Interviewer: The target is a P27 family phage terminase small subunit from Bradyrhizobium quebecense: MTEHPVGNPPDHLSAETRVWWKQIAEHFDFEAYQRRVLQACAEAWDRKEQARLALVQYGLTYEDAKGMVRARPEIMIERDSRTAYLRAMRELDLEKAPPPNLRKTWEGEQPWEGQDT

The starting design is a 70-residue minibinder: QFSEELYNEFREDLREFLYQLEEMLENGMDLEAIREYAKESIRSFEDFDFAKDLIDEFLEAVEELLEEFQ

Here is the predicted structure of the unmutated complex.
Amino acid sequence: MTEHPVGNPPDHLSAETRVWWKQIAEHFDFEAYQRRVLQACAEAWDRKEQARLALVQYGLTYEDAKGMVRARPEIMIERDSRTAYLRAMRELDLEKAPPPNLRKTWEGEQPWEGQDT
Amino acid sequence: QFSEELYNEFREDLREFLYQLEEMLENGMDLEAIREYAKESIRSFEDFDFAKDLIDEFLEAVEELLEEFQ
């Protein structure tokens, strides 16, 4: 199977996570089974971010039909997805790699900026 | 074995969760519901040796938070 050295992330991933995928693939050489773990890792991160964004938009709680304040399900979705992400990162031995949302560090020196040669 | 980086990420995750529990209390969620929610939320981590001290610290912090709202 011919793949580019940068790697082609699955199309269903968010743009942020596809950028992250390419960065990881640029620095690591994965076997086929590891690519499947990487996809699960990326999907977990996207689920975590989707849940986080829902919580930003709707808050942490809602009022049910009986007027009781309840935790939104996205709280546990975010936490469970973060756990899945961390376990996949450990499986791939990527525990020291920056997560996708470290784009805030793009304004400073990037670890990979001097490596296009 | 978990690296120190994963340990620190887990600690920060629990700290953020504690802030979220506080906000849920401020929104009017019941104190006993919060206690049960917090305990249920961390049960999946009880199998990790590295997490035991962080889980104990977190649950103590939850009880301190609940005392502030009583």

Where does it sit?

Designer: Across two patches of the target. One is largely nonpolar, around Leu60, Thr61, Ala71 and Ile75, and receives the binder's Met24. The other is a helical face bearing Arg79, Arg82, Arg87 and Arg90. All structures and binding effects here are model predictions, so experiments might show something different.

Interviewer: With that design as the baseline, what do the binder swaps E5F, D13A and F45Y do?

Designer: That candidate is predicted to bind better and becomes the baseline. In the first helix, Phe5 gains a nonpolar partner, the target's Met89. Ala13 gives up salt bridges to the target's Arg79 and Arg82, but still rests against Arg82 and makes a backbone hydrogen bond to Arg79. Tyr45 only grazes the target's Thr83, where phenylalanine packed. The pose shifts, and no single swap can take the credit.

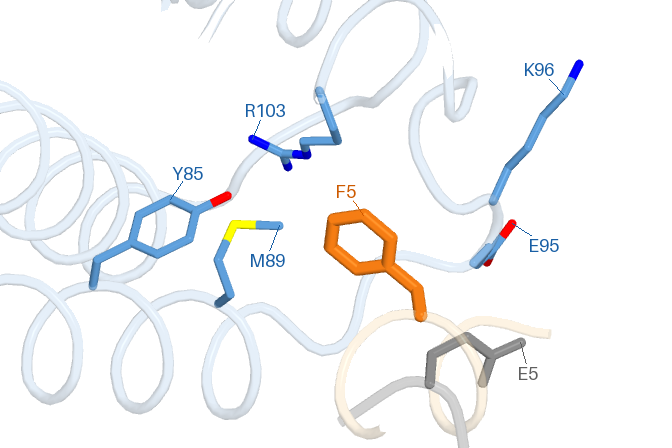
E5F near the target's Met89 and Glu95, with the old side chain gray, the new one orange and target residues blue. Only one of the repeated predictions is pictured each time, with dashes for its possible hydrogen bonds; the text counts only contacts that most of the models share.

Interviewer: What about A13M with E23N?

Designer: It is a far poorer predicted binder. Met13 reaches the target's Leu86 as well as Arg82, while the shorter Asn23 lets go of the target's Leu60. The binder shifts, perhaps to accommodate methionine's bulk.

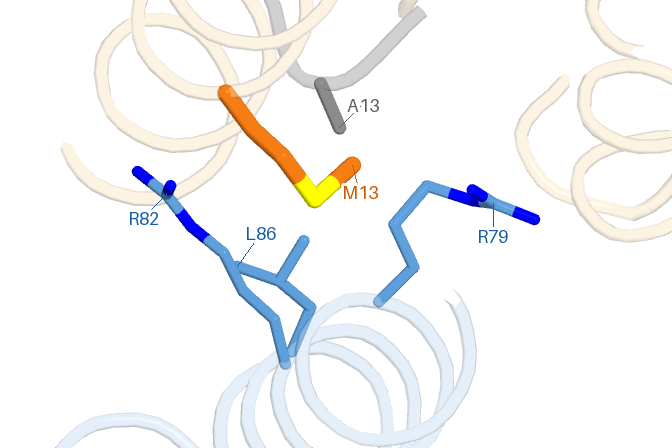
A13M beside the target's Arg79, Arg82 and Leu86.

Interviewer: And M24R with Y37W?

Designer: Far inferior by the score, with no reliable placement on the target. Met24 nestles among the target's Leu60, Thr61, Ala71 and Ile75, and Tyr37 covers its Ala71, Ile75 and Met76. A charge and a larger ring may suit this nonpolar patch badly.

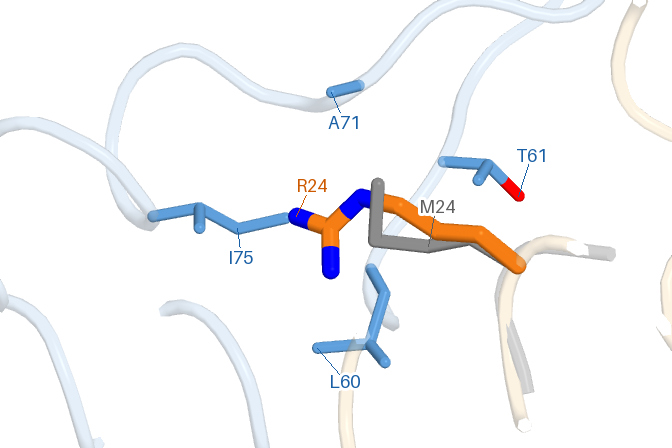
M24R overlaid on the earlier pose, among the target's Leu60, Thr61, Ala71 and Ile75.

Interviewer: How do L6A, A13S and E23D fare?

Designer: The candidate is predicted to bind much worse, and its pose is uncertain. Shortening Leu6 and Glu23 could cost packing against the target's Leu86, Arg90 and Leu60, while Ser13 adds polarity at a close contact.

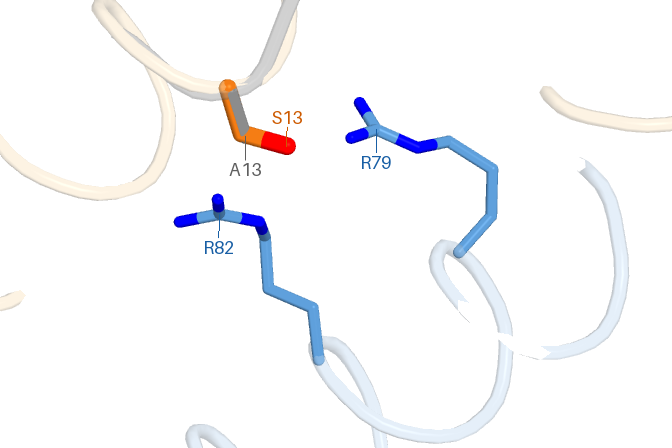
A13S overlaid on the earlier pose, near the target's Arg79 and Arg82.

Interviewer: What happens with N27Q, Y37M, S41T and D47E?

Designer: This is a better predicted binder, and all four swaps enter the baseline. Gln27 keeps the hydrogen bond to the target's Thr61. In the second helix, Met37 still covers the target's Ala71 and Ile75, and Thr41 settles against its Arg79. In the following loop, Asp47 paired only with the target's Arg87, whereas Glu47 pairs with Arg90 too. Its extra reach plausibly helps, though that effect isn't isolated.

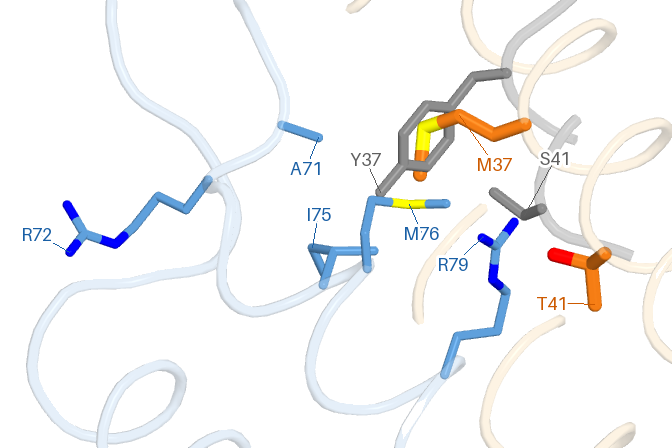
Y37M and S41T beside the target's Ala71, Ile75, Met76 and Arg79.

Interviewer: What of E9F, F10I and Q27R?

Designer: Predicted binding is about the same, so the baseline stays. Phe9 trades a salt bridge with the target's Arg103 for packing against its Trp45, Arg82, Tyr85 and Leu86. Ile10 retains the target's Leu86, and Arg27 touches its Thr61 without the hydrogen bond. Gains and losses may cancel.

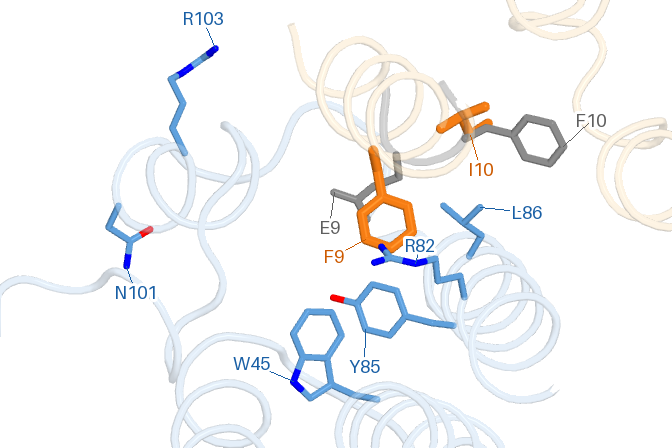
E9F and F10I near the target's Trp45, Tyr85, Leu86 and Arg103.

Interviewer: And Q20V with M29Y?

Designer: Roughly level by the score, and not kept. Val20 exchanges a hydrogen bond to the target's Glu78 for nonpolar contact with its Ile75. Tyr29, in the loop between the first two helices, covers the target's Val69, Arg70 and Ala71 as methionine did, but misses Thr61.

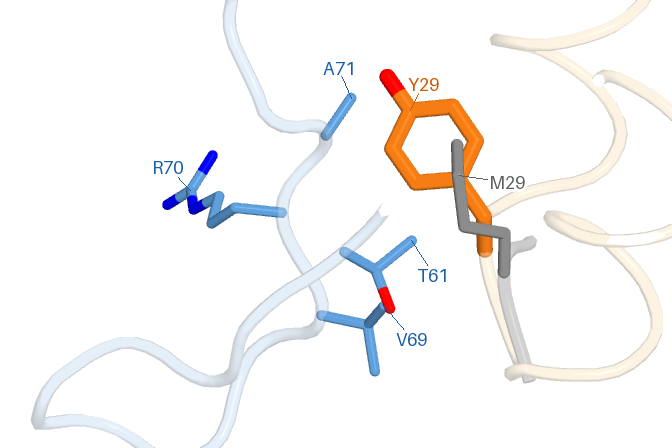
M29Y beside the target's Thr61, Val69, Arg70 and Ala71.

Interviewer: How about F2M, A13E, E40M and F48M?

Designer: That candidate is a much poorer predicted binder, without a dependable pose. It removes Glu40's salt bridge to the target's Arg79 and two rings: Phe2, against the target's Met89 and Leu94, and Phe48, against its Leu86, Arg87 and Arg90. Glu13 may also crowd the interface. These causes can't be separated.

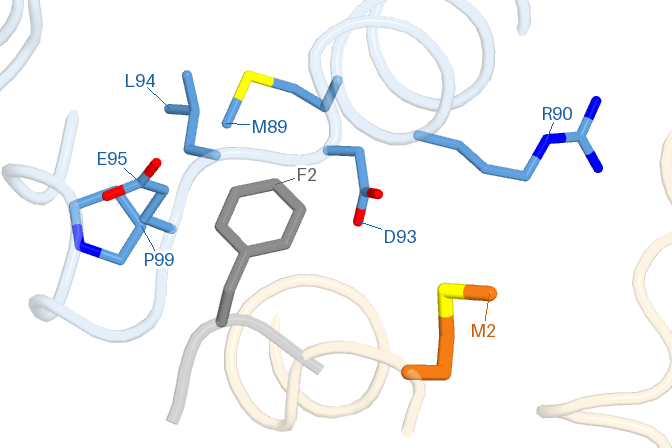
F2M overlaid on the earlier pose, near the target's Met89 and Leu94.

Interviewer: What do E23Q, M29L and E47N give?

Designer: About equal predicted binding, leaving the baseline alone. Gln23 keeps the target's Leu60, and Leu29 its Val69, Arg70 and Ala71. Asn47 loses both salt bridges but retains the backbone hydrogen bond to the target's Arg90, so a negative charge seems dispensable in this combination.

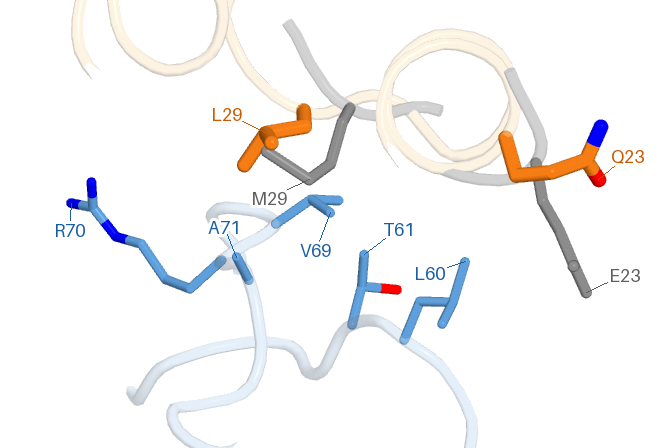
M29L and E23Q near the target's Leu60, Val69, Arg70 and Ala71.

Interviewer: And L6I with R15S?

Designer: The pair is predicted to bind worse. Position 6 moves from the target's Arg90 to its Met89, and position 15 has no lasting target contact either way. The contacts explain little, though both new residues generally favor helices less.

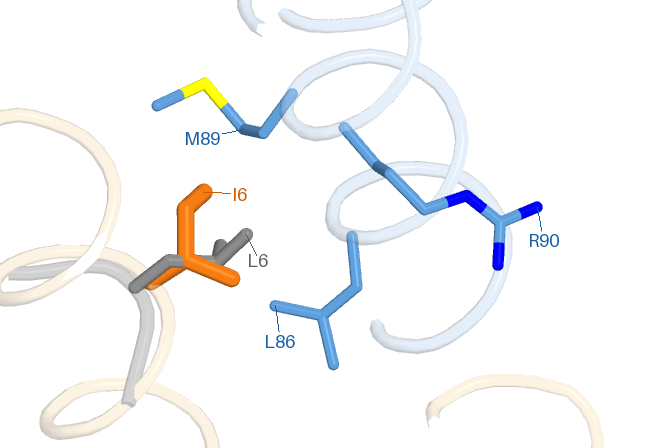
L6I near the target's Leu86, Met89 and Arg90, with the old binder overlaid on the new pose.

Interviewer: What about A33E with E40S?

Designer: Essentially unchanged by the score, so neither is kept. Glu33 gains a salt bridge to the target's Arg70, while Ser40 holds its Arg79 by a hydrogen bond instead of a salt bridge. One may offset the other.

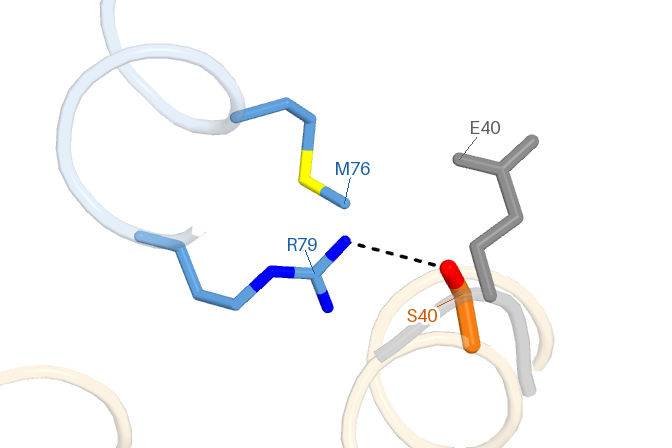
E40S beside the target's Met76 and Arg79.

Interviewer: How does the candidate with E12W, G28Y and F48A do?

Designer: It is predicted to bind far worse, and can't be placed reliably. Alanine lacks the ring that Phe48 lays across the target's Leu86, Arg87 and Arg90. But large aromatics also replace Glu12, beside the target's Arg103, and Gly28, whose flexibility the loop may need.

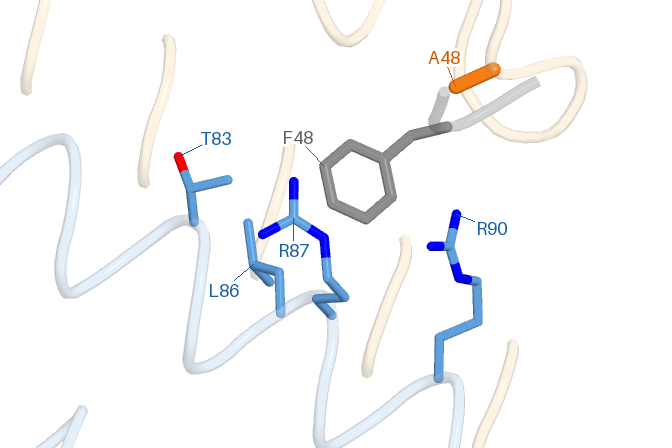
F48A overlaid on the earlier pose, beside the target's Leu86, Arg87 and Arg90.

Interviewer: And E16S, E40M and S44P?

Designer: Greatly inferior by the score, again with an unresolved pose. Glu16 and Glu40 formed salt bridges with the target's Arg82 and Arg79, which neutral replacements cannot do. Ser44 hardly meets the target, but proline there could distort the second helix.

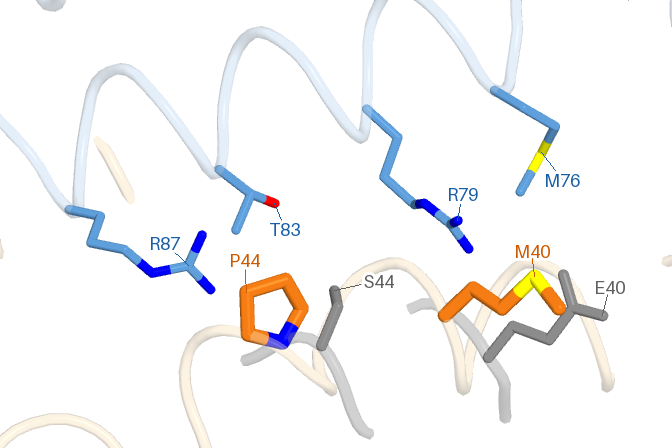
S44P and E40M overlaid on the earlier pose, near the target's Arg79, Thr83 and Arg87.

Interviewer: What comes of F2M, M24V, E40M and F48L?

Designer: A far poorer predicted binder, with no trustworthy pose. Valine is probably too short to fill Met24's place between the target's Leu60 and Ile75. Both phenylalanine rings and the Glu40 salt bridge also go, so the cause stays open.

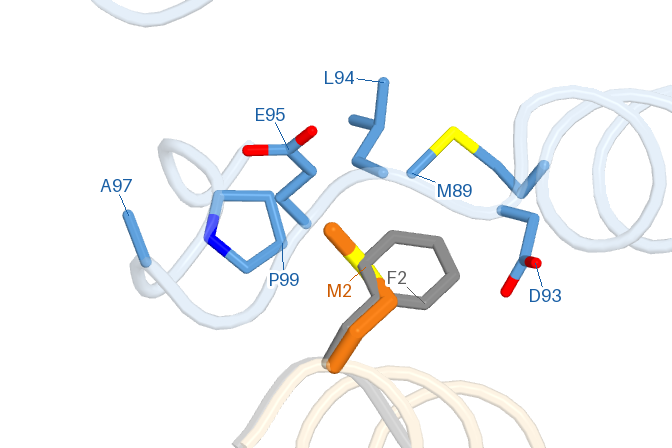
F2M overlaid on the earlier pose, near the target's Met89, Leu94 and Glu95.

Interviewer: How about F2I with E23Q?

Designer: This candidate is superior by the score and becomes the baseline. Near the binder's N-terminus, Ile2 gives up the target's Met89 and Leu94 and merely brushes its Glu95. Gln23 lies against the target's Leu60 as glutamate did. The contacts don't explain the gain. A neutral residue may suit that leucine, but E23Q also appeared in a candidate that changed little.

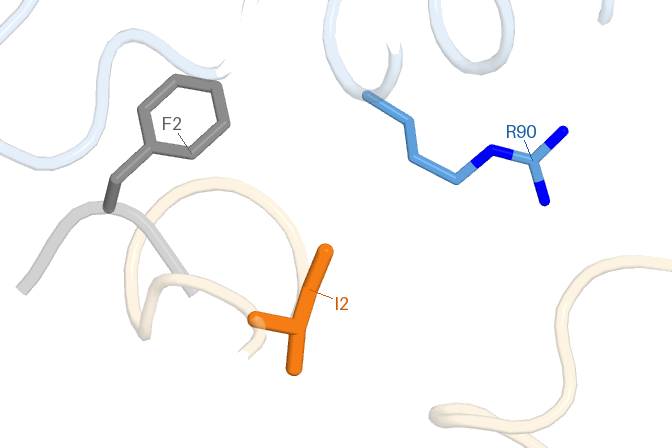
F2I and the target's Arg90, with the old binder overlaid on the new pose.

Interviewer: And E40Y with E47R?

Designer: Together they are predicted to bind worse. Tyr40 leaves the target's Arg79 for its Met76. Arg47 keeps only the backbone hydrogen bond to the target's Arg90. Losing salt bridges at both positions while adding positive charge beside arginines is a likely cause.

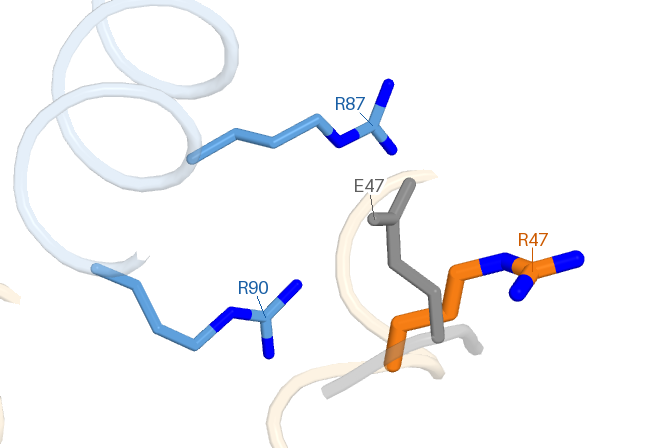
E47R beside the target's Arg87 and Arg90.

Interviewer: What do L6A, E12R, E16Y and Q20D do?

Designer: They give a comparable predicted binder, and the baseline holds. Ala6 loses the target's Arg90, while Arg12 finds its Trp106. Tyr16 removes a negative charge near the target's Glu78, but Asp20 introduces another. The pose shifts, and the binder's Ser3 gains hydrogen bonds to the target's backbone, possibly compensating.

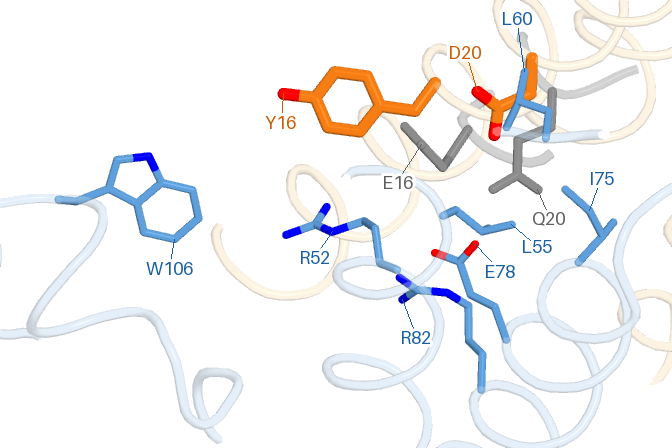
Q20D and E16Y near the target's Leu60, Glu78 and Arg82.

Interviewer: And L6I, E40S and S44A?

Designer: Inferior by the score. Ile6 leaves the target's Arg90 for its Glu95, Ser40 again reduces a salt bridge to a hydrogen bond, and Ala44 makes little contact. The binder's Glu47 also loses packing against the target's Arg87 and Arg90, suggesting a looser fit there.

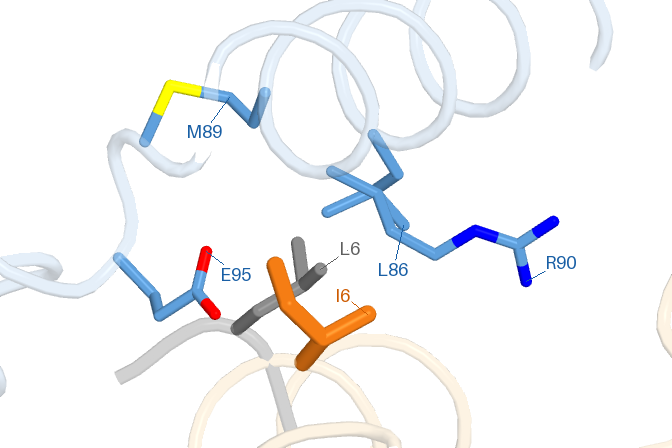
L6I near the target's Met89, Arg90 and Glu95.

Interviewer: Which design comes out best overall?

Designer: The one carrying F2I, E5F, D13A, E23Q, N27Q, Y37M, S41T, F45Y and D47E, which is predicted to bind far better than the start: QISEFLYNEFREALREFLYQLEQMLEQGMDLEAIREMAKETIRSYEEFDFAKDLIDEFLEAVEELLEEFQ

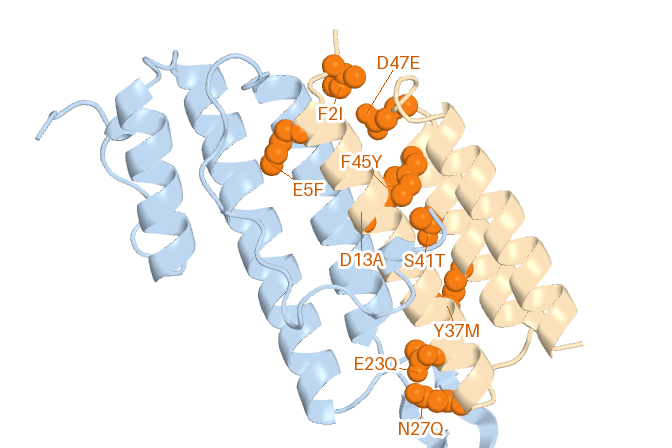
The final complex, with the target pale blue, the binder pale orange and changed side chains as orange spheres.

Interviewer: So what does this target want from a binder?

Designer: The swaps come in groups, so individual preferences are inferences. At the target's Leu60 to Ile75 patch, the predictions favor flexible nonpolar side chains, the binder's Met24, Met29 and Met37, edged by Gln23 and Gln27. Position 29 also tolerates leucine or tyrosine.

Along the target's arginine-rich helix, they favor a small Ala13, hydrophobic packing from Phe5, Leu6, Phe10 and Phe48, and polar partners in Glu40, Thr41 and Glu47. Either acid can give way to a small neutral polar residue in some combinations.

They disfavor candidates that replace Met24, Phe48 or Ala13, or that put isoleucine at 6, methionine at 40, proline in the second helix or a positive charge at 47.